The binder covers a surface of a Phyllobacterium zinc finger CGNR domain-containing protein that combines a greasy loop near the N-terminus, the end of a helix, and a polar loop leading into another helix near the C-terminus.

Target sequence: MPFIFLGNALWLDFVNTQIIDGEFIDLIGKDGAFLQWAKTADLQDDAADAATFNAALTEAQAFRAQLRAAADGLAAGTALNPAFITDINRRMAEHPVATVLETSGNGWVTSAKPVTSGPQSVLAEIASDFARFVTDEATNVRHCSNERCCIVFYDTSKNHTRRWCSMETCGNRAKAAGRRARIAR

Starting binder, a helical miniprotein of 93 residues: MSELEKEVKEAREFILNALKFYLKWLEENIDDEEKVEDIANEFRIYVNWARRILKVVAEKVKNDPKAKKIFEEALKEILELKEKIEKILEEKL

Backbone model:
Amino acid sequence: MPFIFLGNALWLDFVNTQIIDGEFIDLIGKDGAFLQWAKTADLQDDAADAATFNAALTEAQAFRAQLRAAADGLAAGTALNPAFITDINRRMAEHPVATVLETSGNGWVTSAKPVTSGPQSVLAEIASDFARFVTDEATNVRHCSNERCCIVFYDTSKNHTRRWCSMETCGNRAKAAGRRARIAR
Amino acid sequence: MSELEKEVKEAREFILNALKFYLKWLEENIDDEEKVEDIANEFRIYVNWARRILKVVAEKVKNDPKAKKIFEEALKEILELKEKIEKILEEKL
Repeated sequence: MPFIFLGNALWLDFVNTQIIDGEFIDLIGKDGAFLQWAKTADLQDDAADAATFNAALTEAQAFRAQLRAAADGLAAGTALNPAFITDINRRMAEHPVATVLETSGNGWVTSAKPVTSGPQSVLAEIASDFARFVTDEATNVRHCSNERCCIVFYDTSKNHTRRWCSMETCGNRAKAAGRRARIAR
Repeated sequence: MSELEKEVKEAREFILNALKFYLKWLEENIDDEEKVEDIANEFRIYVNWARRILKVVAEKVKNDPKAKKIFEEALKEILELKEKIEKILEEKL
């Protein structure tokens, strides 16, 4: 099963590494999968050691569970856990992100890059994305409207009209099910 | 066919079916500017996901000439359809 990048924010894409497809599936739970996710998310280069990422897996899964709880709370309009905010700040302080000047096509851009590499830096980049997100964007976190789907996403549609993680799949299944239910009446 | 060749073909169908959906959705709503903007927003999110899927497949096939050829043909089909949708969006937005 491929990694899912439908969250429209890095921290939500990390939350969506645990899904339901008939049963709970952990897309980063197999040997080497956390590193592969980090590479696929453009957070780690090819030089990284899979054993180091495997050793960090339990911590990554615990952090993901905390981020999912935060996503659920934001979608419901409830306050964030202060202990989690302390952990977010600790992760960012221990593995800081620096502004880097780099080329982009014919010009220059600044970007934020971790000072160090490895699984702790990946988790800190995710923490930094969460911190940036919650200052301005918290009211637009939504669950997919398909009751059998656990995907959470940041709704950037102009009128807050995104109901499904993907119209092509979850949207169409919901519309087809509603049509069949009306016909069966 | 090999397991890797099957994986390439599955990724191809997955992405092409979604792109065909976005094209049809766009064509059905071409005169509704707000819906066109919503379609464009979801399409861009999907394209980012498709790019990441293709990156994983490209890495897996790099040392398998048969699977790599199938992947390159799939990539050409995917890019052609993506570009068709993008052209329509550029003309409407």

None of these binders has been made or assayed, so every structure and binding outcome is a prediction. Each mutant is compared with the parent sequence, meaning the best design up to that point.

## Mutant 1

Problem: Would p.Glu42Ile with p.Lys55Glu likely compromise the binder's hold on the target?

Solution: Yes, a weaker hold is predicted. In the parent sequence, Glu42 hydrogen-bonds to the backbone of target Met167, while Lys55 bonds to the backbone of target Lys39 and forms a salt bridge with target Asp42. The mutant cannot be placed reliably. Either removing a polar group or reversing a charge could be responsible.

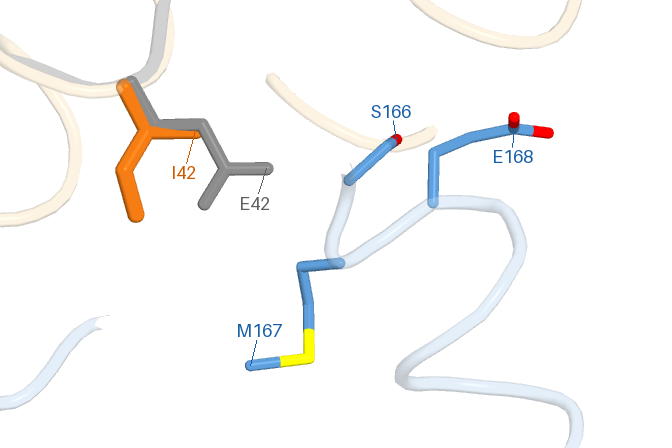
Binder p.Glu42Ile, overlaid on the parent pose near target Ser166, Met167 and Glu168, with the old side chain gray, the new one orange and target residues blue. The close-ups each come from a single predicted structure, whose polar contacts are dashed; the text goes by what most predictions agree on, which may be fewer bonds.

## Mutant 2

Problem: Does the binder bind the target better with p.Arg51Tyr?

Solution: Yes, predicted binding is far better, and this becomes the parent sequence. Binder Arg51 forms a salt bridge with target Asp42, which the tyrosine only grazes. Binder Glu59 also ends up near the like-charged target Asp46. These contacts do not explain the gain.

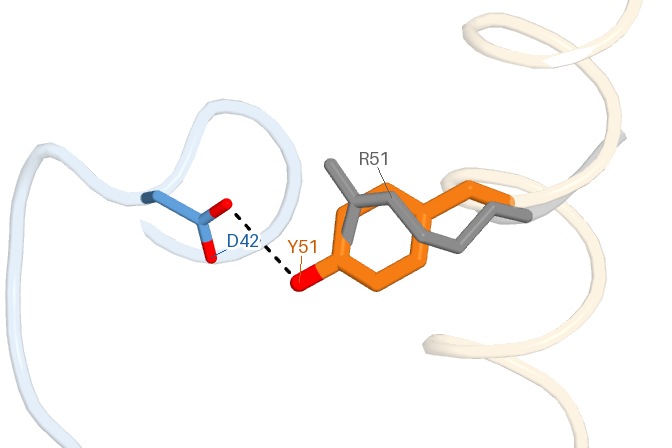
Binder p.Arg51Tyr beside target Asp42.

## Mutant 3

Problem: Could p.Phe21Asn with p.Trp25Val cost the binder some of its grip?

Solution: Yes, the modelled grip loosens. On the binder's first helix, Phe21 rests against target Met167 and Glu168, and Trp25 against Met167. Asn21 keeps contact with Glu168 and adds a hydrogen bond to it, but leaves Met167, which Val25 hardly reaches. The new bond probably cannot repay the loss of aromatic cover over the methionine.

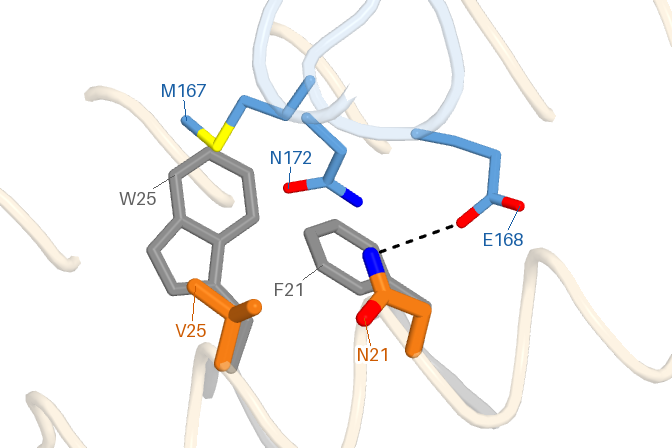
Binder p.Phe21Asn and p.Trp25Val with target Met167, Glu168 and Asn172.

## Mutant 4

Problem: Can you tell whether binding gets worse or better with p.Arg52Leu?

Solution: Much worse, the prediction says. Binder Arg52 lies against target Phe5, Thr40 and Ala41, hydrogen-bonds to the Thr40 backbone and pairs with target Asp42. Leucine can supply neither polar interaction, which may be why no dependable binding position emerges.

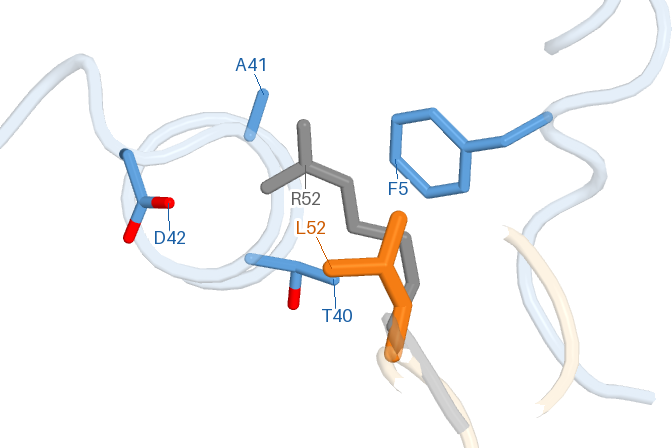
Binder p.Arg52Leu with target Phe5, Thr40, Ala41 and Asp42.

## Mutant 5

Problem: Is the mutant carrying p.Trp49Phe and p.Arg52Lys a stronger binder than the parent sequence?

Solution: No, it is predicted to be far weaker, and its placement is uncertain. Binder Trp49 normally covers target Ile4, Phe5 and Leu6 and hydrogen-bonds to the Phe3 backbone. Phenylalanine lacks the ring NH for that bond, while lysine keeps the charge of Arg52 without its broad hydrogen-bonding tip. Either loss could matter.

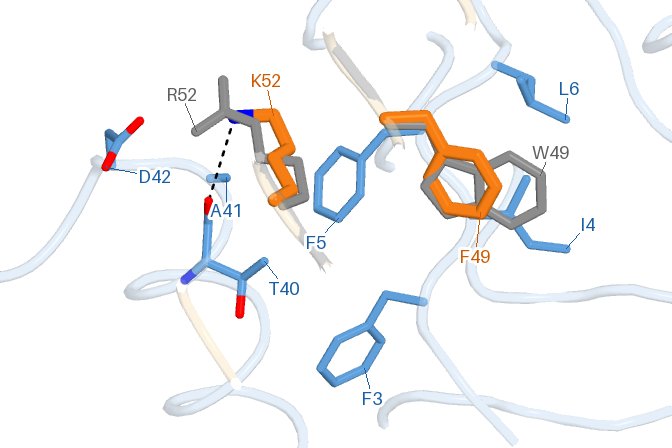
Binder p.Trp49Phe and p.Arg52Lys with target Phe3 to Leu6 and Thr40 to Asp42.

## Mutant 6

Problem: Would p.Ala18Leu with p.Glu34Phe likely weaken the binder's hold?

Solution: Yes, the hold is expected to weaken. Binder Ala18 sits against target Glu168, yet the larger leucine makes only faint contact. Binder Glu34 hydrogen-bonds to target Asn159, which phenylalanine merely brushes. Greasy bulk may suit these polar partners poorly, though the two effects cannot be separated.

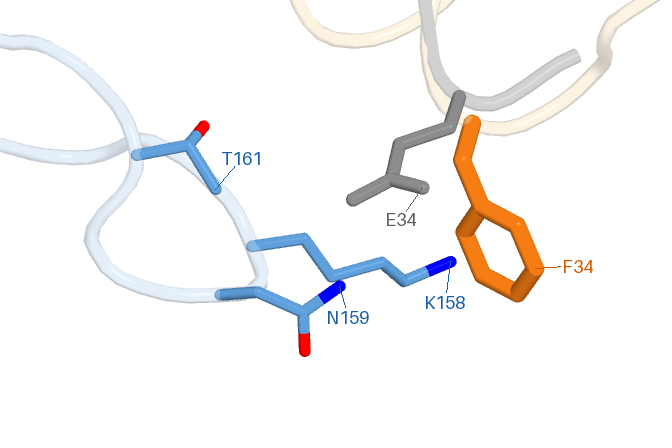
Binder p.Glu34Phe with target Lys158, Asn159 and Thr161.

## Mutant 7

Problem: Could p.Glu34Lys cost the binder some of its grip?

Solution: Yes, the computed grip loosens sharply. The glutamate that bonds to target Asn159 is gone, and the model settles on no trustworthy arrangement. A positive charge may be unwelcome beside a target loop that already carries Lys158.

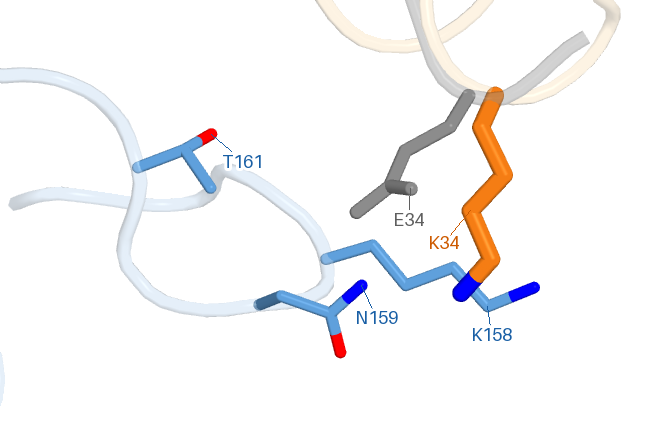
Binder p.Glu34Lys, overlaid on the parent pose near target Lys158, Asn159 and Thr161.

## Mutant 8

Problem: Does binding get worse or better with p.Glu42Tyr?

Solution: Far worse, by prediction. In the current parent sequence, Glu42 nestles against target Ser166 and Met167 and bonds to the Met167 backbone. The mutant's contacts cannot be assigned with confidence. As with isoleucine earlier, the replacement plausibly fails to mimic a carboxylate accepting a backbone hydrogen bond.

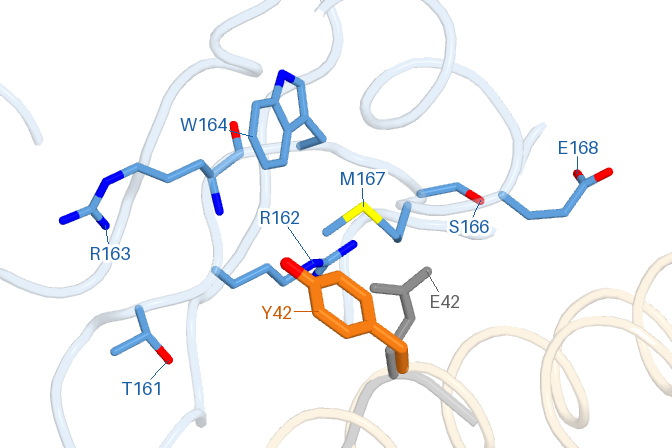
Binder p.Glu42Tyr, overlaid on the parent pose near target residues including Ser166, Met167 and Glu168.

## Mutant 9

Problem: Is the p.Asn41Asp mutant a stronger binder than the parent sequence?

Solution: Yes, it is modelled as far stronger, and the mutation is carried forward alongside Tyr51. Like the asparagine, binder Asp41 touches and hydrogen-bonds to target Thr156, but it adds a bond to the backbone of target Ser157. A second acceptor oxygen on a side chain of the same size probably makes this possible.

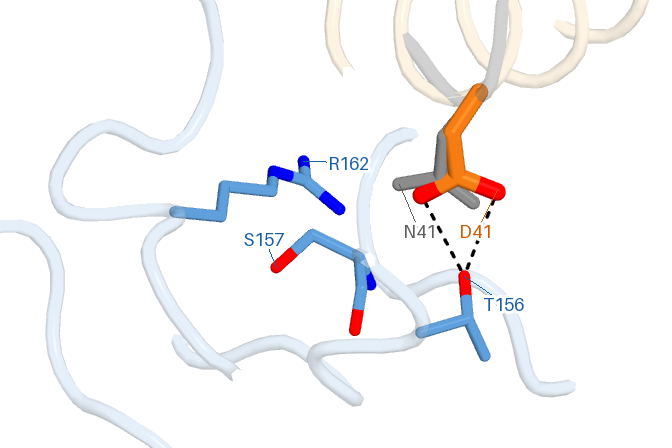
Binder p.Asn41Asp with target Thr156, Ser157 and Arg162.

## Mutant 10

Problem: Would p.Arg52Val likely compromise the binder's hold?

Solution: Yes, the predicted hold suffers badly. Valine still touches target Phe5 and Thr40, but gives up the Ala41 contact, the Thr40 backbone bond and the Asp42 salt bridge. The losses spread: binder Arg44, Lys55 and Val56 lose interactions with target Asn8, Lys39 and Thr40, respectively. Arg52 therefore seems to help seat the surrounding helix.

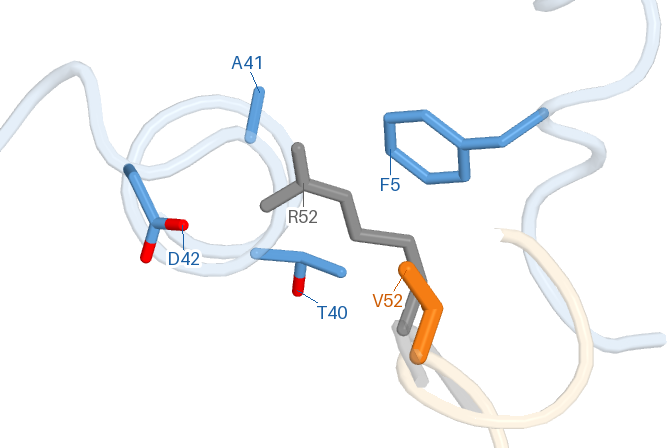
Binder p.Arg52Val with target Phe5, Thr40, Ala41 and Asp42.

## Mutant 11

Problem: Does the binder bind better with p.Tyr22Lys and p.Asp41Glu?

Solution: No, computed binding is much worse. Binder Lys22 replaces tyrosine's packing against target Glu168 with a salt bridge, while binder Glu42 comes close to that same negative charge. Binder Glu41 keeps target Thr156 but misses the Ser157 backbone, and binder Arg44 loses its bond to Thr156. Glutamate may be too long here, although either mutation could contribute.

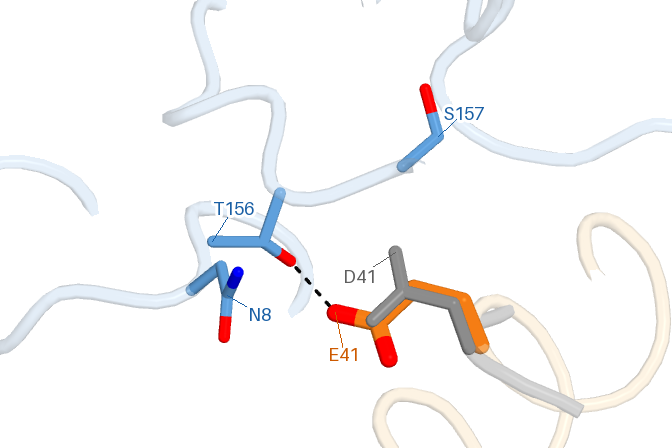
Binder p.Asp41Glu with target Asn8, Thr156 and Ser157.

## Mutant 12

Problem: Could p.Asp41His with p.Trp49Lys cost the binder some grip?

Solution: Yes, a great deal of grip is predicted to go, and no convincing complex forms in the model. Histidine removes the carboxylate that engages target Thr156 and Ser157, while lysine puts a charge where a ring covers target Ile4, Phe5 and Leu6. Both are plausible causes.

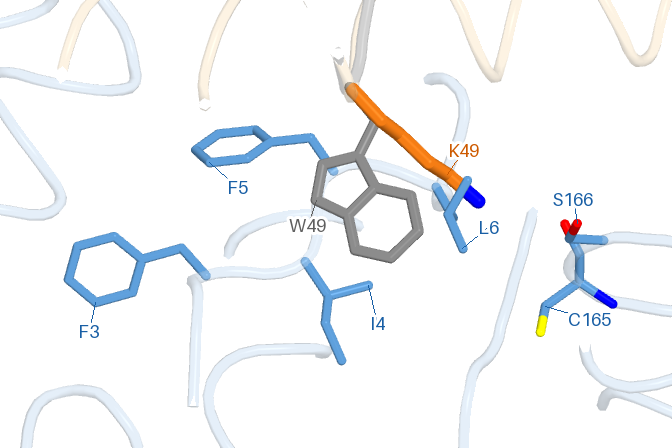
Binder p.Trp49Lys, overlaid on the parent pose near target Phe3 to Leu6, Cys165 and Ser166.

## Mutant 13

Problem: Can you tell whether binding gets worse or better with p.Lys35Ile and p.Trp49His?

Solution: Better, according to the prediction, and both mutations enter the parent sequence. Binder His49 preserves the packing against target Ile4, Phe5 and Leu6, and its backbone hydrogen bond goes to Phe5 instead of Phe3. Binder position 35 has no consistent target contact before or after. Histidine is thus the tempting explanation, but it is not tested alone.

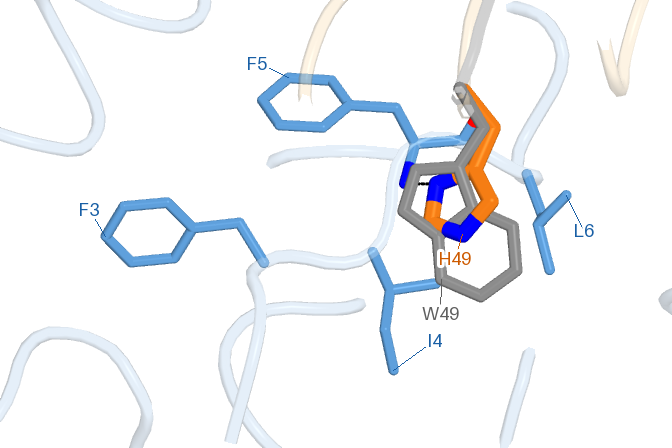
Binder p.Trp49His with target Phe3, Ile4, Phe5 and Leu6.

## Mutant 14

Problem: Is the p.Ile45Tyr mutant a stronger binder than the parent sequence?

Solution: No, it is expected to be far weaker. Binder Ile45 fits against target Leu6 and Asn8. Tyrosine keeps both, reaches target Arg162, and hydrogen-bonds to it and to the target Cys165 backbone. Binder Asp41 and Glu42 also gain salt bridges to Arg162. These additions leave the decline unexplained; perhaps the larger ring strains the fit.

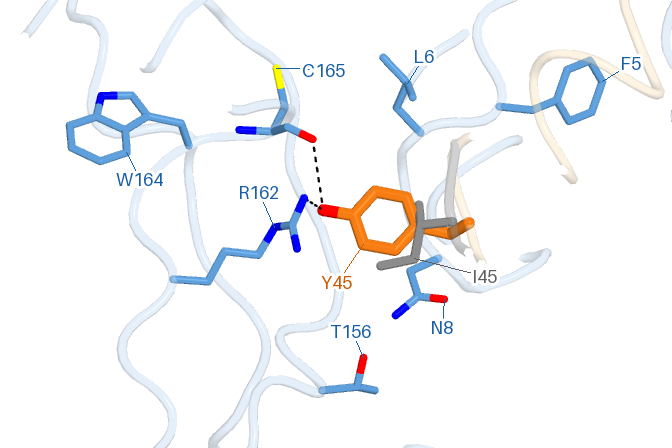
Binder p.Ile45Tyr with target residues including Leu6, Asn8, Arg162 and Cys165.

## Mutant 15

Problem: Would p.Glu34Leu with p.Ile45Tyr likely compromise the binder's hold?

Solution: Yes, the modelled hold is much poorer. Binder Glu34 by now only skims target Asn159, as does leucine. Tyr45 contacts target Asn8 and Arg162 but loses Leu6, while binder Phe21 gains contact with target Asn172. Tyrosine is the likelier cause, given its effect alone.

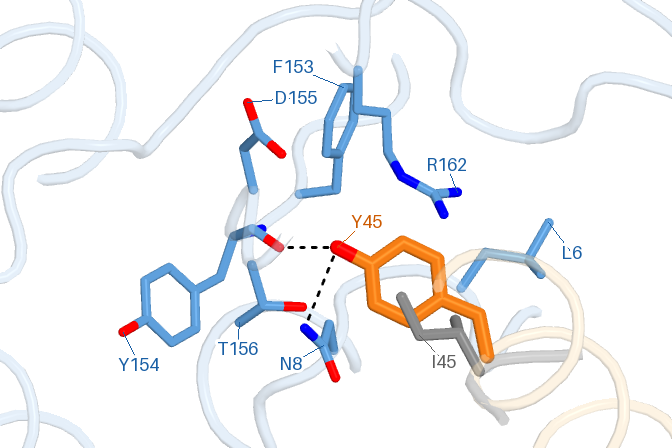
Binder p.Ile45Tyr with target residues including Leu6, Asn8, Thr156 and Arg162.

## What the target wants

The best design is mutant 13, which carries p.Lys35Ile, p.Asn41Asp, p.Trp49His and p.Arg51Tyr. It is predicted to bind far better than the starting binder, with a confidently modelled interface.

Final sequence: MSELEKEVKEAREFILNALKFYLKWLEENIDDEEIVEDIADEFRIYVNHAYRILKVVAEKVKNDPKAKKIFEEALKEILELKEKIEKILEEKL

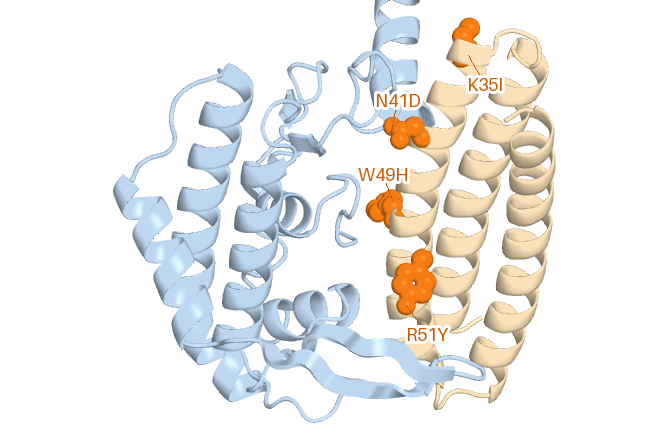
The final complex, with the target pale blue, the binder pale orange and side chains that differ from the start as orange spheres.

The predictions favor an interface carried mainly by the binder's second helix. Arg52 combines packing, a backbone bond and a salt bridge around target Thr40 and Asp42. Asp41 and Glu42 offer carboxylates to the target backbone at Ser157 and Met167. Along the greasy N-terminal loop, the favored binder residues are isoleucine at 45 and, on evidence from paired mutations only, a hydrogen-bonding ring such as histidine at 49. Tyrosine is preferred to arginine at 51 for reasons the contacts do not reveal. On the first helix, Phe21 and Trp25 appear worth keeping together over target Met167.

The predictions disfavor replacing binder Arg52 or Glu42, placing lysine at 34, and enlarging 45 to tyrosine. They tend to reward side chains sized to meet the target's backbone, whereas extra salt bridges alone do not ensure a better design.